# Side-chain substitutions in a minibinder against TsaE

The target is the tRNA threonylcarbamoyladenosine biosynthesis protein TsaE from an Acidimicrobiia bacterium.

Target sequence: MAPVTVYVSRGEGDTIALAGKLAAALGPGDVVALVGKLGSGKTRFAGGVASGLGVEGVVASPTFVMMREYCSGLVPFIHVDAYRIGSSLEFEDLDVWESARDGVLVIEWADLVARELPPNRLDVLISPDHAGGRTITIEPRGTWRNRSLPDPI

Starting minibinder: MEEKFRKALKKVGQNDEYSRDTFEGALYMIEARARELKDLYEKTGGKASEEDILDYLNSIRAWALFAKVLLEEGKKQKEEREAQ

Modelled complex:
Amino acid sequence: MAPVTVYVSRGEGDTIALAGKLAAALGPGDVVALVGKLGSGKTRFAGGVASGLGVEGVVASPTFVMMREYCSGLVPFIHVDAYRIGSSLEFEDLDVWESARDGVLVIEWADLVARELPPNRLDVLISPDHAGGRTITIEPRGTWRNRSLPDPI
Amino acid sequence: MEEKFRKALKKVGQNDEYSRDTFEGALYMIEARARELKDLYEKTGGKASEEDILDYLNSIRAWALFAKVLLEEGKKQKEEREAQ
């Protein structure tokens, strides 16, 4: 398997569709770490994963509350936004890993908590949308090196 | 691997802002993998397995190649626009 896979998204619909396909490969204990600037599509990607897992309703970034858990889908979906997390102690107080053990965790702004990320994860770089196009670049880490990712759209 | 990066990056139009933001993301990944490798090497007292070390080095190489292809494609698309 190639260490890095690049996906092309022509707009929000493609981003959501790719995330939904990825969700089919996700299961309990899996972590998706999203990196990208403001407006790059991280929350849309997170929503696509949630939708692919059967989560009902609108998924909004939990920027101010930092973490939100959704239990309506196939497994718990834990959505974290690290933008406002100011320290390792504050991150630990969220108890993210206990919440995520039996579900799927998606972390926005994961680069801000890079030292806290588990070794077994997907690292996802979402490049900014500036003409309706963007790239979504995925690197499997740890045990994900032996797992399948969706084919490029 | 290089061909796949080039094919994908052709599909997404390049300009100075897009290339800069994407390049910065690739640099973050390179830095993160280097830091992770350094931490592993220190944690194991220099006895990290060859397989683990090579995984990090291959990751750095892949992101460096992605960044290189990004710059090359951006230059090519700029030249094509200016020739029209």

All structures and outcomes here are computed, so each change in binding is a prediction rather than a measurement.

## The helical faces and the edge near target Arg115

The first variant combines Ala8→Ile, Tyr18→His and Tyr56→Asp, in binder helices 1, 2 and 3 respectively, and predicted binding is essentially unchanged. Ile8 rests on target Val6, as alanine does. His18 stays against target Ser127 and Pro128, but hydrogen-bonds to Ser127 where tyrosine bonds to Thr135. Asp56 forms a salt bridge with target Arg141, which Tyr56 only grazes, while binder Asp55 loses its bridge to that arginine. These exchanges may simply balance out. The starting design remains the baseline, the design on which the next variant is built and against which it is judged.

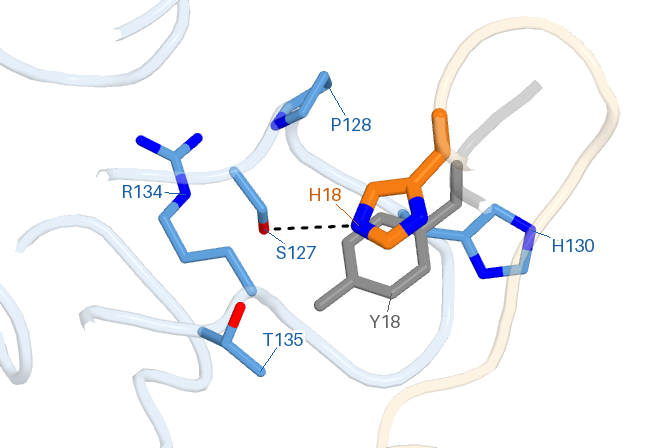
Tyr18→His near target Ser127, Pro128 and Thr135, with the old side chain in gray, the new one in orange and target residues in blue. In every panel, a dashed line is a polar contact in that particular model; the text counts only contacts that most of the models share.

Asp39→Lys, in helix 2, also leaves predicted binding about the same. The aspartate has no stable partner on the target, and the lysine puts a positive charge near target Arg115. Like charges repel, but these flexible side chains can probably keep far enough apart to limit the cost. The baseline keeps Asp39.

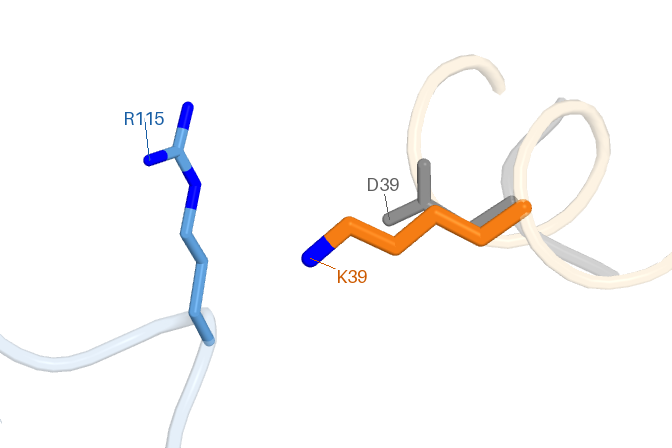
Asp39→Lys beside target Arg115.

Ala8→Leu, in helix 1, brings a large predicted loss. Leucine keeps the contact with target Val6 and also reaches Pro152, but elsewhere binder Lys11, Tyr18 and Met29 lose their packing against target Val8, Ser127 and Asp123 respectively. The leucine may shift how the binder sits. Isoleucine is tolerated here, although in the company of other substitutions, so shape may matter more than volume. Ala8 stays.

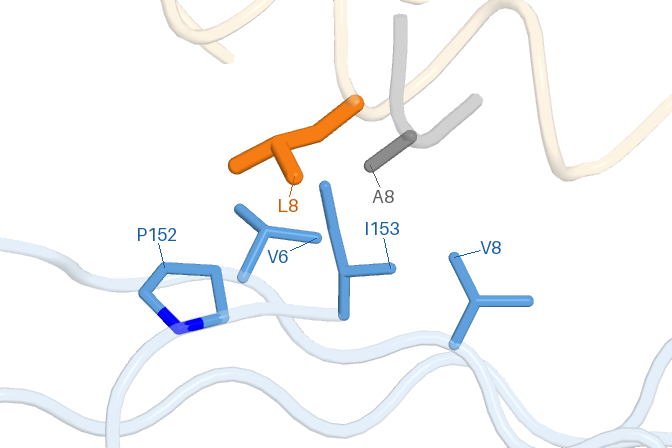
Ala8→Leu among target Val6, Val8, Pro152 and Ile153.

## Helix 2 and the hydrophobic and charged surfaces opposite it

A variant with Gly25→Arg and Met29→Asp in helix 2 and Asp55→Gln in helix 3 is predicted to bind far more weakly. It cannot be placed reliably on the target, so only the old contacts offer clues. Gly25 lies just within reach of target Leu125, Met29 lies against target Val35 and Asp123, and Asp55 pairs with target Arg141 and Arg145. Arginine may not fit the space left by glycine, and Asp29 would put a negative charge beside both a hydrophobic residue and another acid. No single substitution can be blamed, and none is kept.

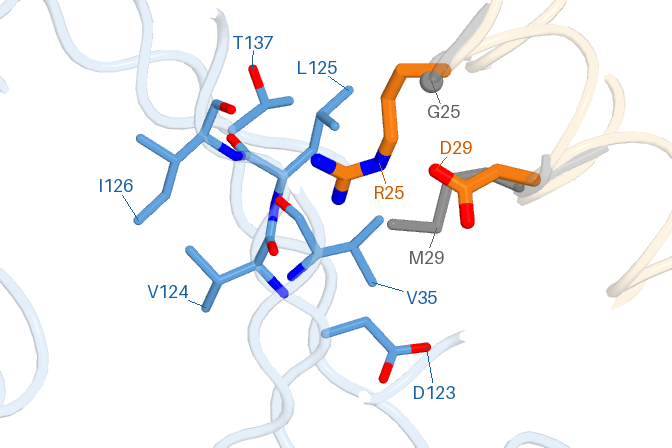
Gly25→Arg and Met29→Asp, with the variant laid onto the baseline's pose, near target Val35, Asp123 and Leu125.

With Arg33→Tyr, farther along helix 2, predicted binding is greatly reduced. Arg33 forms salt bridges with target Asp123 and Glu139, despite lying close to target Arg121 and Arg141. Tyrosine hydrogen-bonds to the same acids and still touches Arg141, but carries no charge. The likely lesson is that pairing with these acids is worth more than relief from the neighboring arginines. Arg33 is retained.

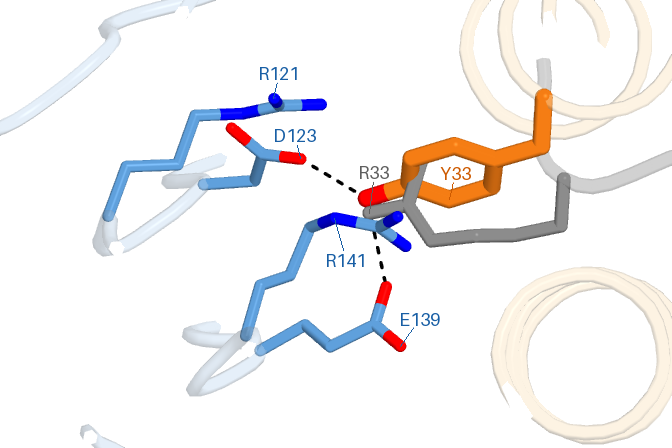
Arg33→Tyr among target Arg121, Asp123, Glu139 and Arg141.

Asp39→Glu gives a predicted gain. Where aspartate finds no lasting contact, glutamate makes a salt bridge with target Arg115. The charge is the same, so the extra methylene group probably supplies the missing reach. Together with the neutral result for lysine, this suggests that a gain here takes both a negative charge and enough length. Glu39 joins the baseline.

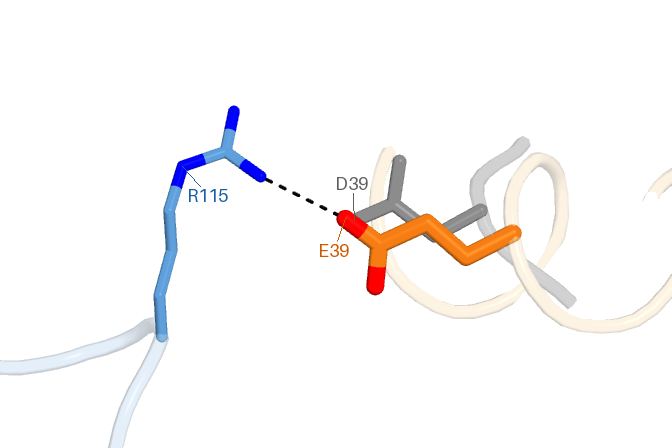
Asp39→Glu beside target Arg115.

## Helix 1, the following loop and the center of the interface

Predicted binding is improved by Lys11→Glu, in helix 1. Like lysine, glutamate leans on target Val8, but it also packs against target Arg10 and forms a salt bridge with it. Nearby, the backbone of binder Gly13 gains a hydrogen bond to target His130, although packing against target Asp129 is lost. Reversing the charge appears to recruit Arg10 as a partner while preserving the nonpolar contact. Glu11 is carried forward.

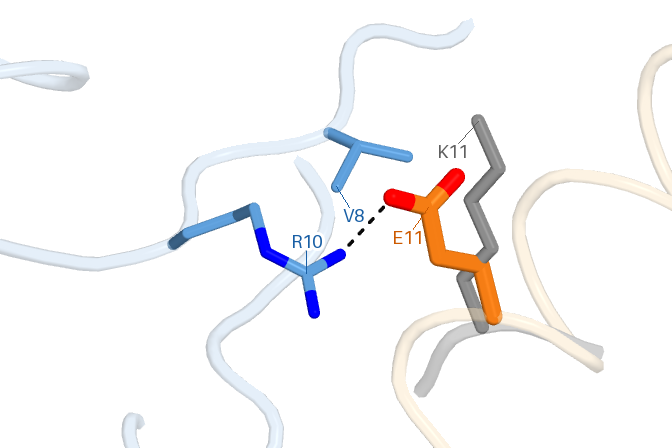
Lys11→Glu with target Val8 and Arg10.

Gln14→Met, in the loop after helix 1, makes no appreciable difference to predicted binding. Either side chain only skims target His130. Around that histidine, binder Asn15 gains a hydrogen bond while Gly13 loses its own. A more hydrophobic residue presumably offers little when it has so little surface to cover. The baseline keeps Gln14.

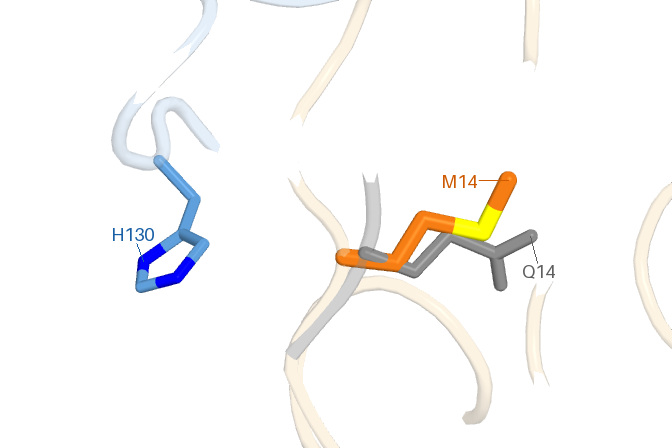
Gln14→Met near target His130.

Combining Val12→Gln in helix 1, Ala26→Leu in helix 2 and Asp55→Tyr in helix 3 produces a large predicted loss. Val12 nestles among target Val8, Gly133, Arg134 and Thr135, and glutamine gives up that packing for hydrogen bonds to target Asp129 and Thr135. Leu26 presses on target Leu125, which alanine hardly reaches. Tyr55 replaces the salt bridges to target Arg141 and Arg145 with packing on Arg145 and a hydrogen bond to the backbone of target Pro140.

Helix 1 also loses contacts made by binder Phe5, Ala8 and Glu11, which suggests a disturbed fit. The effects of the three substitutions cannot be separated, and all are dropped.

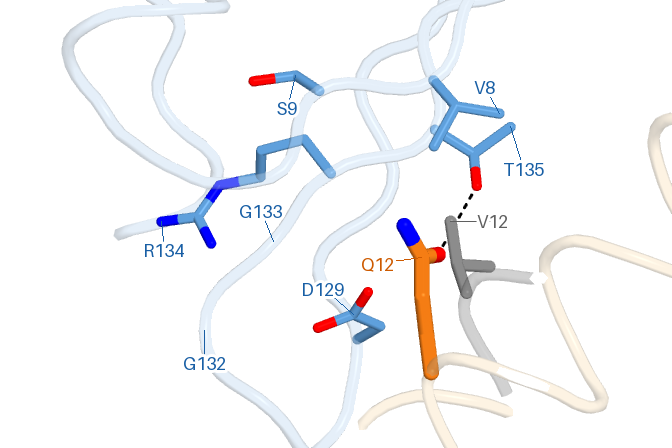
Val12→Gln among target Val8, Asp129, Gly133, Arg134 and Thr135.

Lys4→Asn, Met29→Phe and Asp55→Ile, again one in each helix, make a variant that is predicted to bind more tightly. Lys4 has only a glancing contact with target Val6, whereas Asn4 packs against it and hydrogen-bonds to its backbone. Phe29 keeps methionine's contacts with target Val35 and Asp123 and adds Leu125. Ile55 gives up aspartate's salt bridges and lies against target Arg145, while binder Glu36 picks up a bridge to target Arg141.

Fuller coverage of the hydrophobic patch by the aromatic ring is a plausible contributor, but this variant does not isolate it. All three substitutions enter the baseline.

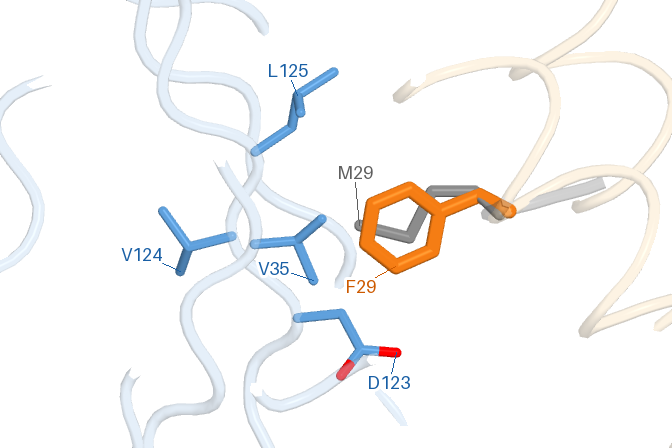
Met29→Phe with target Val35, Asp123 and Leu125.

## Around the target's N-terminal segment

Phe5→Met, in helix 1, is predicted to bind about as tightly as the baseline. Phenylalanine covers target Val4 and Val6, while methionine holds only Val4, and binder Phe66 gains a contact with target Thr137. The position seems to accept a flexible hydrophobic side chain in place of the ring. With no advantage to the change, Phe5 stays.

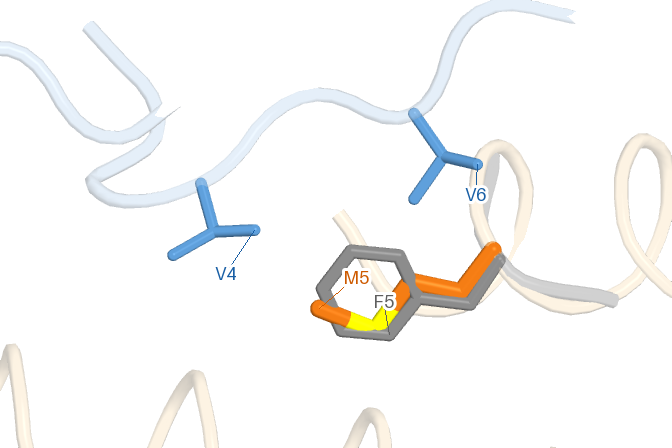
Phe5→Met beside target Val4 and Val6.

Next door, Asn4→Gln leaves predicted binding effectively unchanged. The longer amide loses the hydrogen bond to the backbone of target Val6 and scarcely meets that residue. The bond therefore looks dispensable, and is unlikely to be the main source of the predicted gain in the variant that introduces Asn4. The baseline retains asparagine.

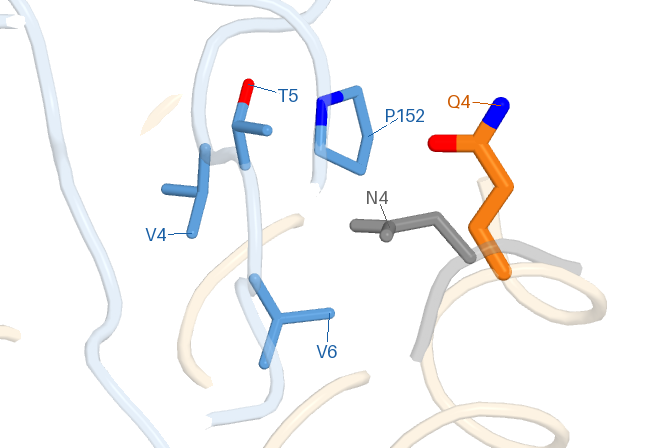
Asn4→Gln near target Val4, Thr5, Val6 and Pro152.

Asn58→Tyr, in helix 3, yields neither a clear predicted gain nor a loss. Both residues merely brush target Pro3, so the larger ring apparently finds no useful surface to cover. Asn58 remains.

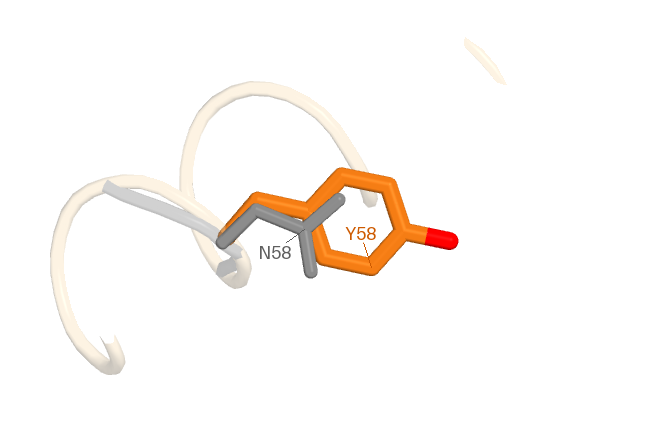
Asn58→Tyr, with no target residue close enough to be drawn.

## Helix 2 along target Leu125 and Pro128

Ala26→Phe reduces predicted binding. The ring makes full contact with target Leu125, which alanine only approaches, but binder Asn4 loses its hold on target Val6 and binder Phe5 leaves target Val4. The earlier variant containing Leu26 also loses that Phe5 contact. Bulk at position 26 may therefore lever helix 1 out of place, so that a local contact comes at a cost elsewhere. Ala26 is kept.

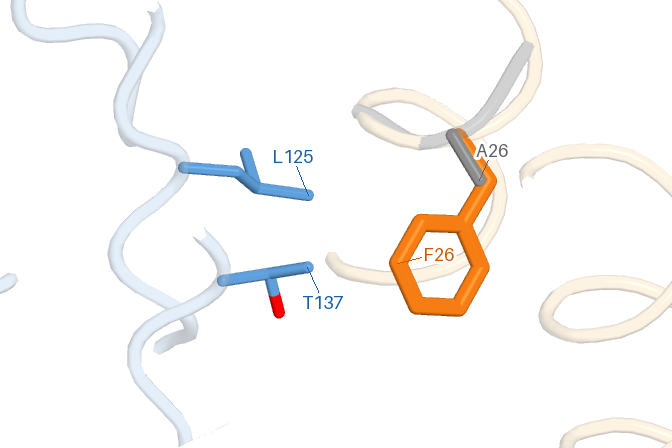
Ala26→Phe near target Leu125 and Thr137.

For Glu17→Asn, early in helix 2, predicted binding holds steady. Glutamate rests against target Pro128, and the shorter asparagine largely withdraws from it. Neither that contact nor the negative charge seems to contribute much. Glu17 stays in the baseline.

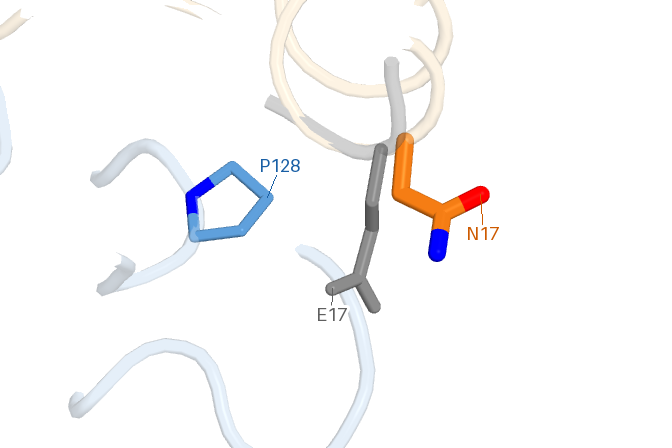
Glu17→Asn beside target Pro128.

The Phe29→Leu variant is predicted to bind more weakly. Leucine still touches target Asp123 and Leu125 but no longer reaches Val35, and the hydrogen bonds from binder Asn4 and Gly13 to the target also disappear. Hydrophobic character alone seems insufficient here, and the side chain probably needs to span the patch. This supports phenylalanine over leucine, though it does not establish how much the earlier replacement of methionine contributes. Phe29 is retained.

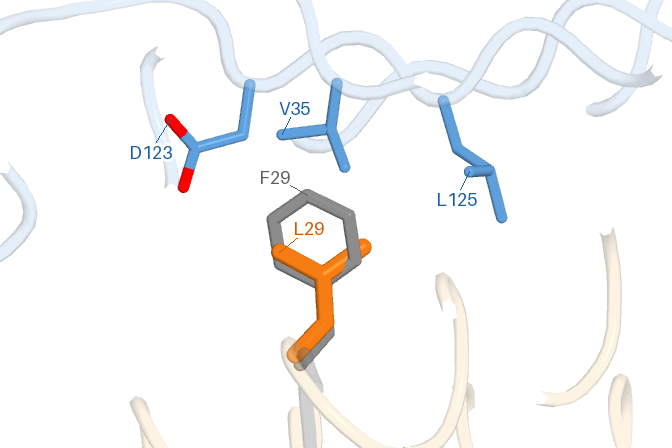
Phe29→Leu with target Val35, Asp123 and Leu125.

## The whole interface

The best design overall carries Lys4→Asn, Lys11→Glu, Met29→Phe, Asp39→Glu and Asp55→Ile. It is predicted to bind far more tightly than the starting design, and its interface is modelled with confidence.

Final sequence: MEENFRKALKEVGQNDEYSRDTFEGALYFIEARARELKELYEKTGGKASEEDILIYLNSIRAWALFAKVLLEEGKKQKEEREAQ

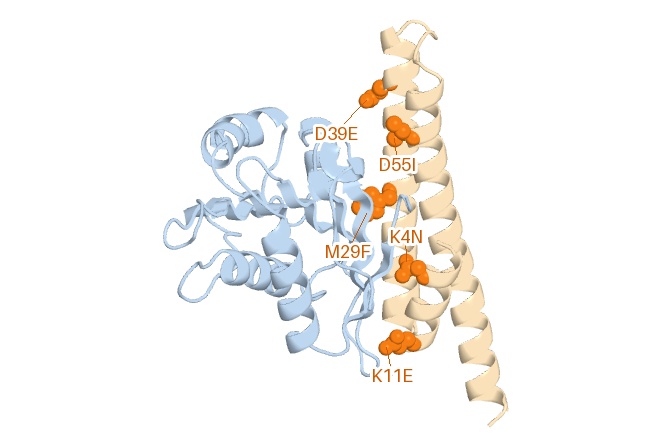
The final complex, with the target in pale blue, the binder in pale orange and the side chains that differ from the start as orange spheres.

The predictions favor a binder with a closely fitted hydrophobic center and complementary charges around it. At binder position 29, they favor phenylalanine, spanning target Val35 and Leu125. The best-supported charges are Arg33 against target Asp123 and Glu139, Glu11 against target Arg10, and Glu39, long enough to reach target Arg115.

The modelled interface also rests on binder Phe5, Ala8 and Phe66 along the target's N-terminal strand, and on binder Val12 against target Gly133 to Thr135. Binder Tyr28, Glu36 and Trp63 supply further packing and polar contacts, although no variant tests them. Binder positions 4, 5, 14, 17 and 58 each tolerate an alternative with little predicted effect, and position 55 need not be acidic.

The predictions argue against leucine at binder position 8 or 29, a bulky residue at 26, and trading the charge of Arg33 for tyrosine's hydrogen bonds. Charged residues at 25 and 29 and glutamine at 12 are also suspect, but appear only in combined variants. On this target, predicted binding gains more reliably from pairing an unpartnered target arginine than from enlarging a small residue within the interface.